# Substitutions in a minibinder against TsaE

The target is the tRNA threonylcarbamoyladenosine biosynthesis protein TsaE from Flavobacteriales.

Target sequence: MAEKHPLHRVWASGPFDFDGLSEAAERLTTVLTEVLRPAEGGAIPAGVVALQGEMGAGKTTLVKALCAAWNVEEDAVSPTFGLVQCYKGQGRAIYHLDLYRLKDEEEAWDLGLTEYFDGDGLNFVEWPEQAPGVLPADAVLLEVRVNGPQHDGTRELFLSVPHQRGM

Starting binder sequence: SIKIELPPDATDEEFEEFLEELRRKFIANYGGIEGDDAEFYEELVRLFRRVHRAGQEHRRRKAAQQ

Modelled complex:
Amino acid sequence: MAEKHPLHRVWASGPFDFDGLSEAAERLTTVLTEVLRPAEGGAIPAGVVALQGEMGAGKTTLVKALCAAWNVEEDAVSPTFGLVQCYKGQGRAIYHLDLYRLKDEEEAWDLGLTEYFDGDGLNFVEWPEQAPGVLPADAVLLEVRVNGPQHDGTRELFLSVPHQRGM
Amino acid sequence: SIKIELPPDATDEEFEEFLEELRRKFIANYGGIEGDDAEFYEELVRLFRRVHRAGQEHRRRKAAQQ
């Protein structure tokens, strides 16, 4: 898995406000199941989702909405100052990694973060730009965009995936 | 959910202390380590042991290059 491929957009949510978040997350779970490693019985897929967006865009809130759509029980503790939050999903662990406080990419290697990505879990990685070299080549990109002033804080989601070799 | 924080240069002793804390948090959050919870708990322990070893190996290689 040494070579990275260009990303191409495969899905967009359209604009939504807070009341529309649950519905957008439900639609996104369907798309994620199609682009990540599938599970038998419609369970949570496996893989790495790089989360991109400015601070305050709602990346953590989106992860919680996705967990809710997969019926994952969530205790209310935010990972604001922790590096990794672990969730028990139905048949698959979910890991939420926030790389904001990494000093550099070397620290990601020192922490052994590639082991999360090589496993069978579903990984959401906030601030992936802090350590792009540790992400696997098949990581998908989920952008959370804050729409401009004319839209009064609506969000849009964009999902992009790497081109598969030999297509 | 379980919040995890381990320094990148943790010693083996600090890591074993981390695993004991993980066990306590897991029991507090899920009520025990039995049934489906046992499988998830063991998966976490196995993962974190690999994570710890990988970090140690990387640091060892870096030190050998200096």

Every structure and outcome here is computed, and none is measured.

## Proline 8 to valine

The binder's Pro8, in a loop, rests against target Leu111. What does changing proline 8 to valine do? It is predicted to be tolerated, and the starting design remains the running best. Valine keeps that contact, so either small nonpolar side chain seems to serve.

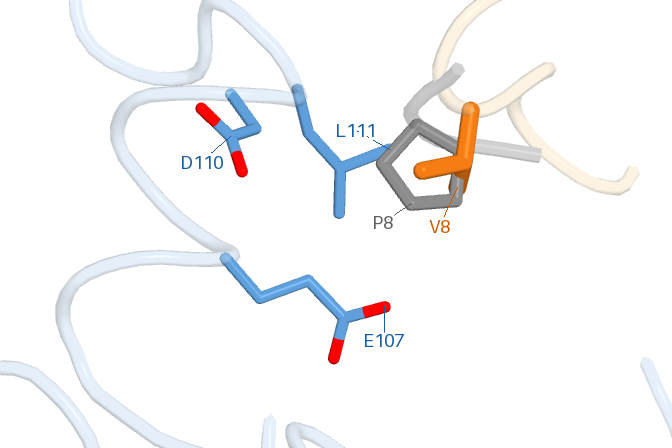
Proline 8 (gray) to valine (orange), with target Glu107, Asp110 and Leu111 (blue). Here and below, any dashes link polar atoms that lie close in one sampled model; only those that persist from model to model count as bonds in the text.

## Glycine 55 to arginine

Gly55, in the binder's second helix, grazes target Trp109, Asp110 and Gly112. How does glycine 55 to arginine fare? The mutant ranks level with the running best and is set aside. Arginine hydrogen-bonds to the target's Leu111 backbone, but contacts lost along the helix may cancel that gain.

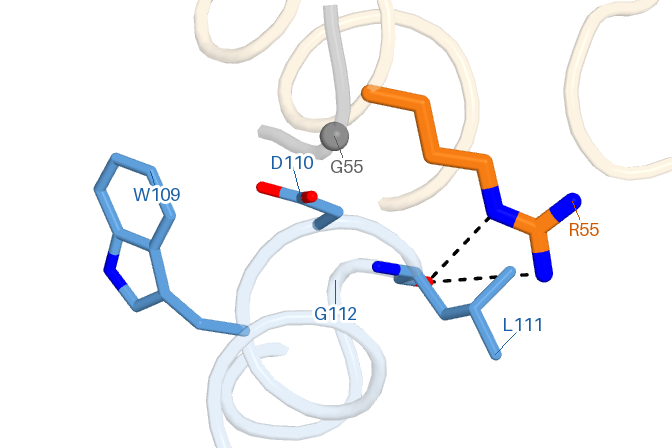
Glycine 55 to arginine, with target Trp109, Asp110, Leu111 and Gly112.

## Lysine 3 to asparagine

The binder's loop residue Lys3 brushes target Ser78 and Thr80. Does lysine 3 to asparagine matter? It is predicted to bind better and becomes the running best. Asparagine itself touches the target only lightly, but binder Ile4 now meets target Cys86, suggesting an indirect benefit.

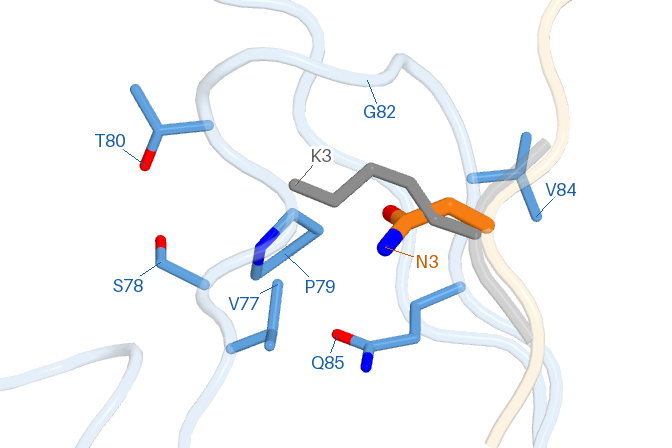
Lysine 3 to asparagine, with target Val77, Ser78, Val84 and Gln85.

## Proline 7 to serine, leucine 47 to isoleucine, alanine 54 to aspartate

Binder Pro7 skims target Leu111, Leu47 lies against target Tyr95, Glu115 and Tyr116, and Ala54 meets that same glutamate. What follows from proline 7 to serine, leucine 47 to isoleucine and alanine 54 to aspartate? The mutant ranks lower and is dropped. Positions 7 and 47 keep their partners. Asp54 hydrogen-bonds to target Thr114 but brings negative charge beside Glu115, a plausible cost that is not tested alone.

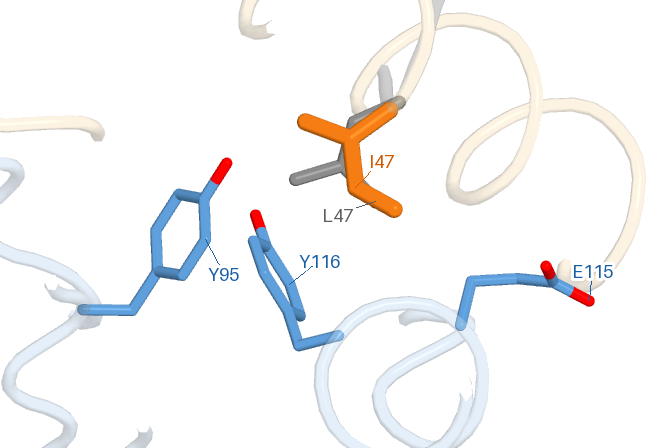
Leucine 47 to isoleucine, with target Tyr95, Glu115 and Tyr116.

## Isoleucine 4 to leucine

Binder Ile4 contacts target Val84 and Cys86, pairing backbones with the valine. Will isoleucine 4 to leucine make a difference? The ranking hardly moves, so isoleucine stays. Leucine adds a backbone hydrogen bond to target Leu83 but gives up the packing, perhaps an even trade.

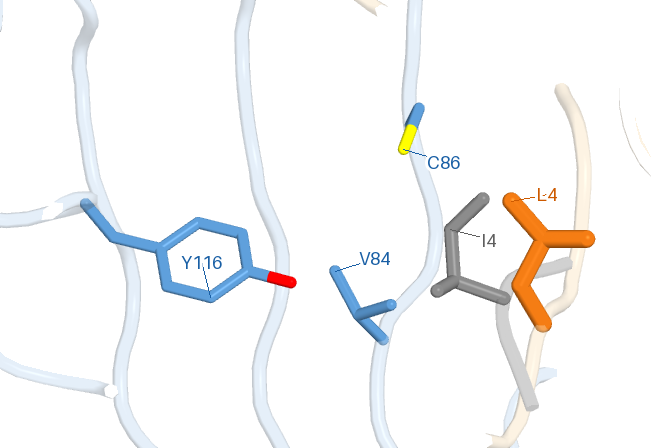
Isoleucine 4 to leucine, with target Val84, Cys86 and Tyr116.

## Leucine 47 to valine

Binder Leu47 sits against target Tyr95, Glu115 and Tyr116. What comes of shortening leucine 47 to valine? This is predicted to be tolerated, leaving the running best unchanged. Valine loses the glutamate but reaches both tyrosines, which apparently suffices.

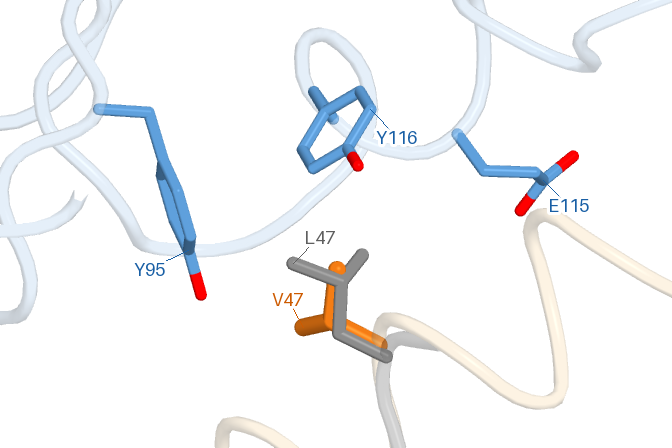
Leucine 47 to valine, with target Tyr95, Glu115 and Tyr116.

## Isoleucine 2 to methionine, phenylalanine 40 to methionine, glycine 55 to isoleucine

Binder Ile2 pairs backbones with target Cys86, Phe40 leans on target Tyr87, Lys88 and Ala93, and Gly55 lies near target Asp110. What if we change isoleucine 2 to methionine, phenylalanine 40 to methionine and glycine 55 to isoleucine? The mutant is predicted to bind far worse and is discarded. The binder moves, losing its backbone pairing with target Val84 and Cys86, although Met40 and Ile55 both find contacts. That lost pairing may explain the drop, but no single substitution can be blamed.

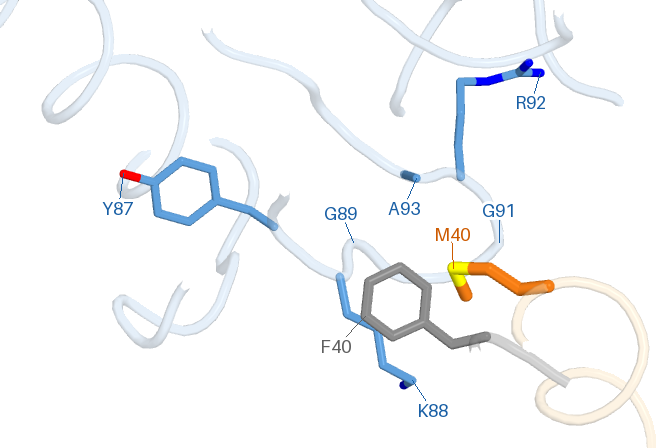
Phenylalanine 40 to methionine, with target Tyr87, Lys88, Arg92 and Ala93.

## Leucine 22 to phenylalanine

Leu22, in the binder's first helix, has no consistent contact with the target. What should we expect from leucine 22 to phenylalanine? It ranks higher and is carried forward. Phenylalanine has no consistent target partner either, so the contacts do not explain the gain.

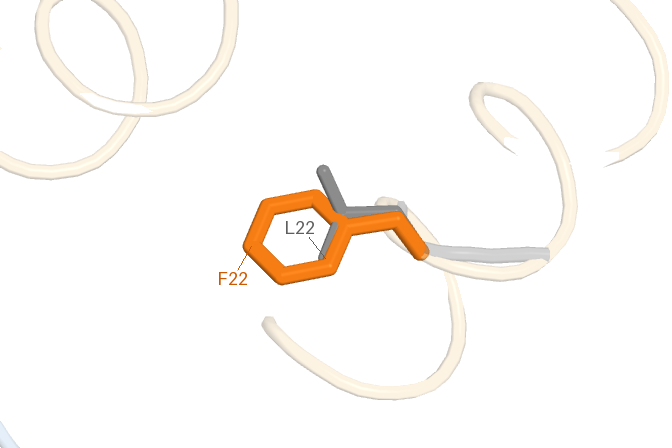
Leucine 22 to phenylalanine, with no target residue near enough to draw.

## Tyrosine 30 to isoleucine

Tyr30, also in the binder's first helix, lies against target Glu74 and Lys88, hydrogen-bonding to the glutamate and the lysine's backbone. How does tyrosine 30 to isoleucine compare? It is predicted to be severely damaging, and tyrosine stays. Isoleucine meets target Val77 as the binder repositions. Its side chain cannot form hydrogen bonds, so an anchor is probably lost.

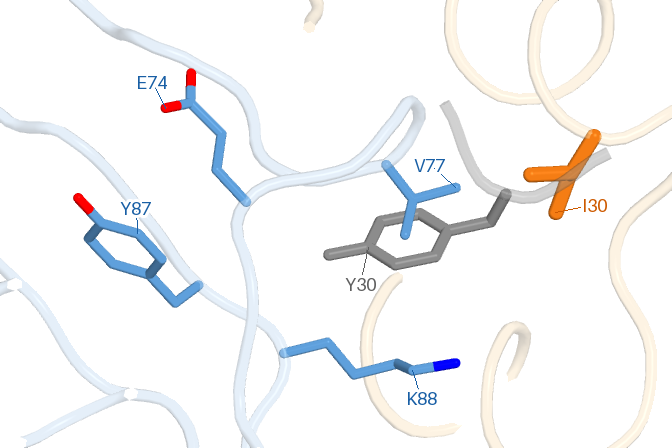
Tyrosine 30 to isoleucine, with target Glu74, Val77, Tyr87 and Lys88.

## Arginine 59 to lysine

Binder Arg59 touches target Asp110 and hydrogen-bonds to its backbone. Does arginine 59 to lysine alter anything? It is predicted to be neutral and is not adopted. Lysine makes the same contacts, suggesting that either long, positive side chain fits.

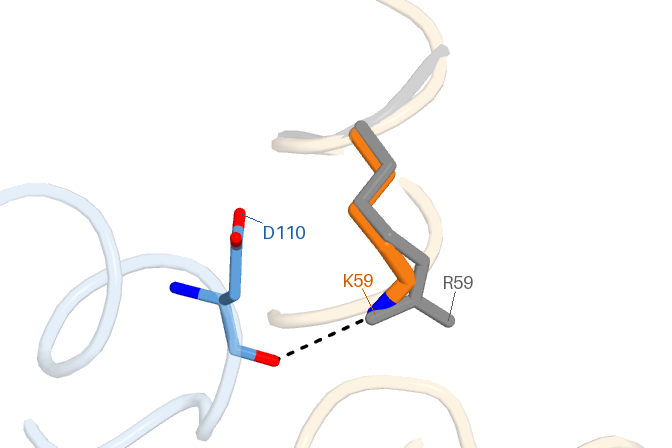
Arginine 59 to lysine, with target Asp110.

## Leucine 44 to lysine

Leu44, in the binder's second helix, nestles against target Cys86 and Tyr95. Where does leucine 44 to lysine rank? Far lower, so leucine is retained. Lysine leaves both partners for target Ala93, and binder Asp36 loses a salt bridge to target Lys88. A charge likely suits this largely nonpolar patch poorly.

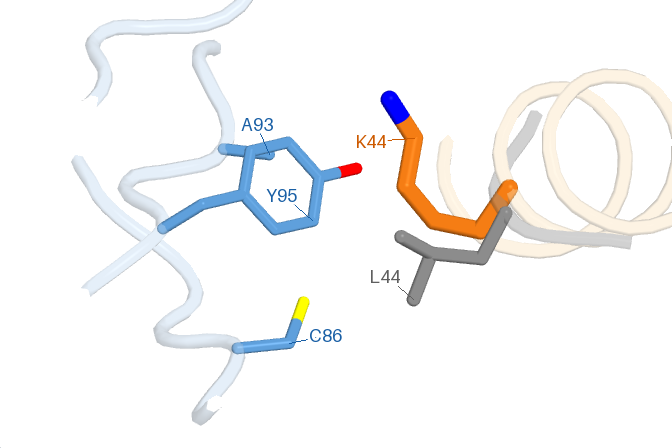
Leucine 44 to lysine, with target Cys86, Ala93 and Tyr95.

## Phenylalanine 48 to tryptophan

Binder Phe48 only just reaches target Tyr116. What happens on enlarging phenylalanine 48 to tryptophan? The substitution is predicted to be advantageous and joins the running best. Tryptophan hydrogen-bonds to Tyr116 and presses against target Val77 and Pro79, so its broader ring and NH group probably both contribute. The binder also resettles, its Ile2 switching backbone partners from target Cys86 to Ala76 and Ser78.

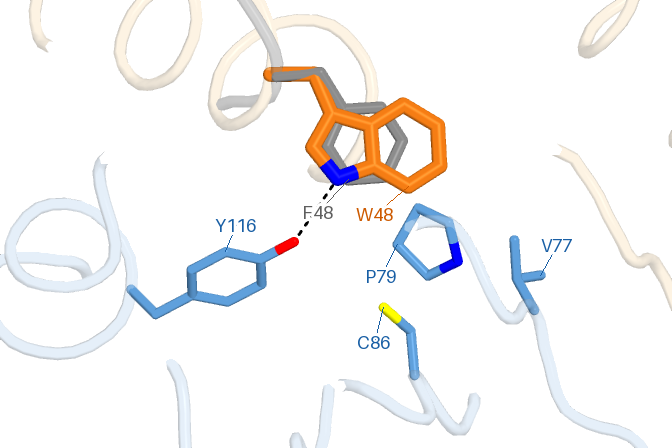
Phenylalanine 48 to tryptophan, with target Val77, Pro79, Cys86 and Tyr116.

## Isoleucine 4 to leucine, asparagine 29 to histidine, leucine 47 to valine

Binder Ile4 now contacts target Ser78 and Pro79, Asn29 grazes target Asp75, and Leu47 still meets target Tyr95, Glu115 and Tyr116. How do isoleucine 4 to leucine, asparagine 29 to histidine and leucine 47 to valine fare together? They are expected to help, and all are kept. His29 hydrogen-bonds to Asp75, while Leu4 and Val47 shed some packing. Histidine is the likeliest contributor, since the others are neutral alone, though those comparisons precede the binder's repositioning.

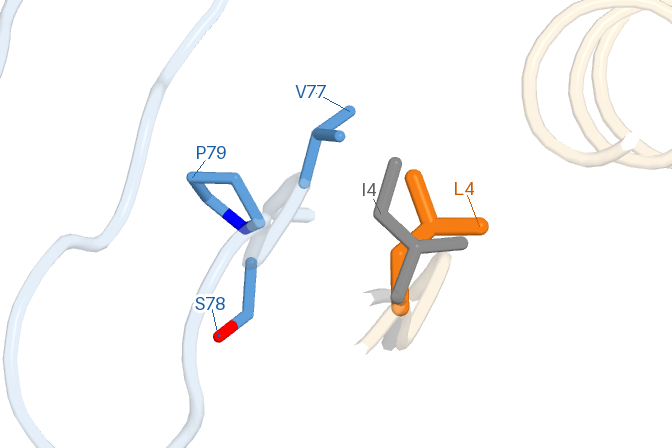
Isoleucine 4 to leucine, with target Val77, Ser78 and Pro79.

## Aspartate 37 to tyrosine, phenylalanine 40 to tyrosine, glutamate 43 to arginine

Binder Asp37 forms a salt bridge with target Lys88, Phe40 covers the strand around target Tyr87, and Glu43 lightly touches target Ala93, Tyr95 and Asp120. What about aspartate 37 to tyrosine, phenylalanine 40 to tyrosine and glutamate 43 to arginine? Predicted binding is much worse, and the mutant is dropped. Each new side chain makes hydrogen bonds, and Arg43 pairs with Asp120, but losing the Lys88 salt bridge may outweigh these gains.

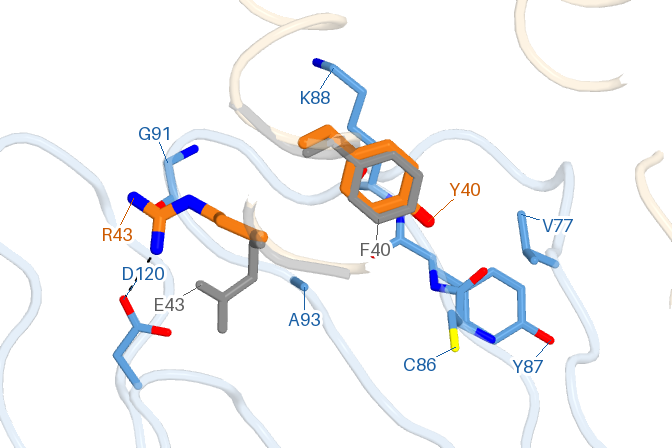
Phenylalanine 40 to tyrosine and glutamate 43 to arginine, with target Tyr87, Lys88, Gly91 and Asp120.

## Aspartate 37 to histidine, arginine 50 to tyrosine, lysine 62 to threonine

Binder Asp37, Arg50 and Lys62 form salt bridges with target Lys88, Glu115 and Asp110, respectively. What results from aspartate 37 to histidine, arginine 50 to tyrosine and lysine 62 to threonine? The combination is expected to hurt badly and is not kept. His37 hydrogen-bonds to Lys88 and Tyr50 rests on Glu115, but all those bridges vanish. Lost charge pairing is the likely cause, with each position's share unknown.

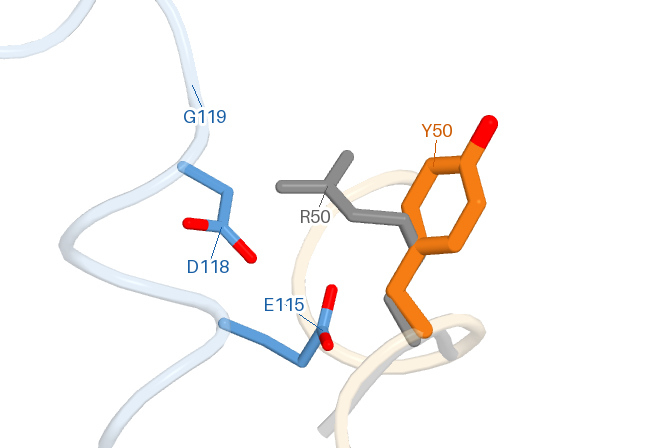
Arginine 50 to tyrosine, with target Glu115, Asp118 and Gly119.

## Isoleucine 2 to threonine

Binder Ile2 lies against target Val77 and pairs backbones with target Ala76 and Ser78. What does isoleucine 2 to threonine bring? The mutant ranks far lower, so isoleucine remains. Threonine holds no lasting contact, and the binder's loop slips toward target Thr80. The larger nonpolar side chain probably keeps the backbones aligned.

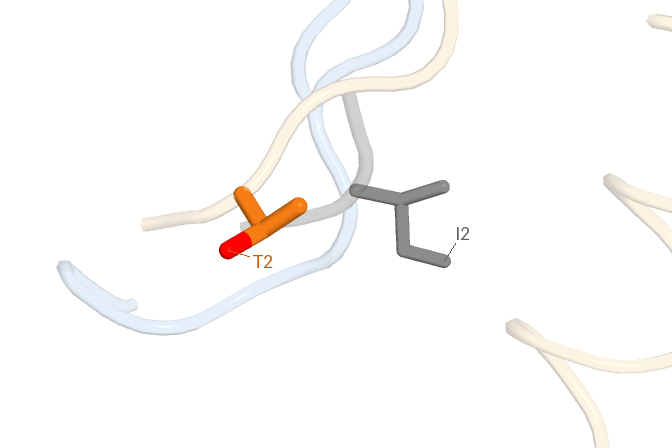
Isoleucine 2 to threonine, with the old binder overlaid on the new pose and no target residue near enough to draw.

## Phenylalanine 40 to tyrosine

Binder Phe40 contacts target Val77, Cys86, Tyr87, Lys88 and Ala93. How does phenylalanine 40 to tyrosine do alone? It is predicted to be tolerated, and the running best stands. Tyrosine keeps most of the packing and hydrogen-bonds to the target backbone, perhaps just repaying the cost of taking its hydroxyl out of water. The earlier drop involving Tyr40 therefore points toward binder position 37, position 43 or the combination.

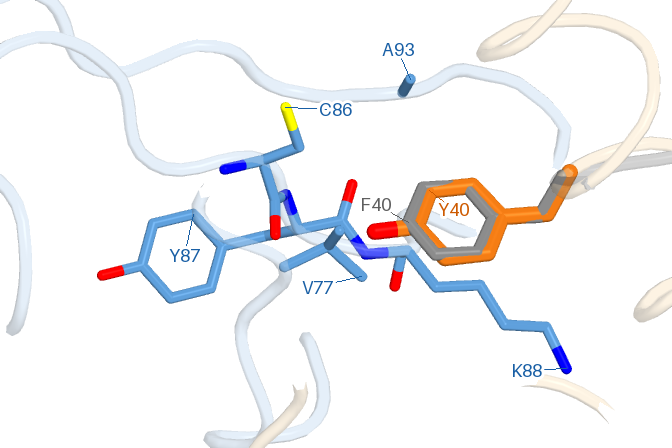
Phenylalanine 40 to tyrosine, with target Val77, Cys86, Tyr87, Lys88 and Ala93.

## The overall best and what the predictions favor

The overall best ranks far higher than the start and has a confidently predicted interface. It carries Asn3, Leu4, Phe22, His29, Val47 and Trp48.

Final binder sequence: SINLELPPDATDEEFEEFLEEFRRKFIAHYGGIEGDDAEFYEELVRVWRRVHRAGQEHRRRKAAQQ

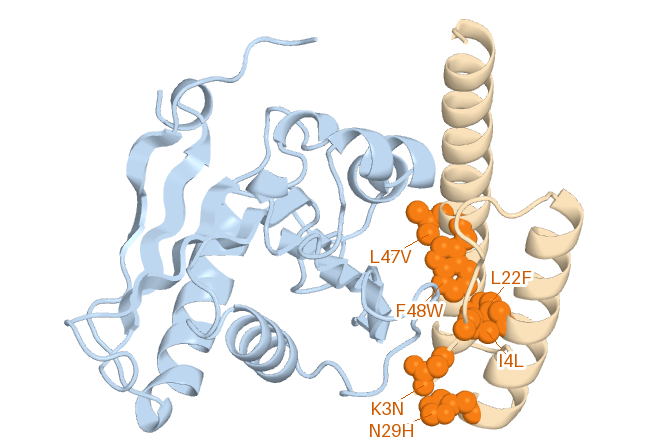
The final complex, with the target pale blue, the binder pale orange and the changed side chains as orange spheres.

The predictions favor a nonpolar face on the binder's second helix: an aromatic ring at 40, leucine at 44, a branched side chain at 47 and tryptophan at 48. Together these cover target Val77, Pro79, Cys86, Tyr95 and Tyr116. Alongside, the binder's opening loop pairs with the target backbone, apparently held by Ile2. On the first helix, Phe22, which ends up against target Val77, and Tyr30 are favored, and probably His29 as a hydrogen-bond partner for target Asp75.

Around this core, complementary charges appear preferred: binder Asp37 opposite target Lys88, and binder Arg50 and Lys62 opposite target Glu115 and Asp110. Binder positions 4, 8 and 59 accept the modest changes tried. The predictions argue against lysine at 44, threonine at 2 and isoleucine at 30 and, less certainly, against an acid at 54 or trading salt bridges for neutral contacts.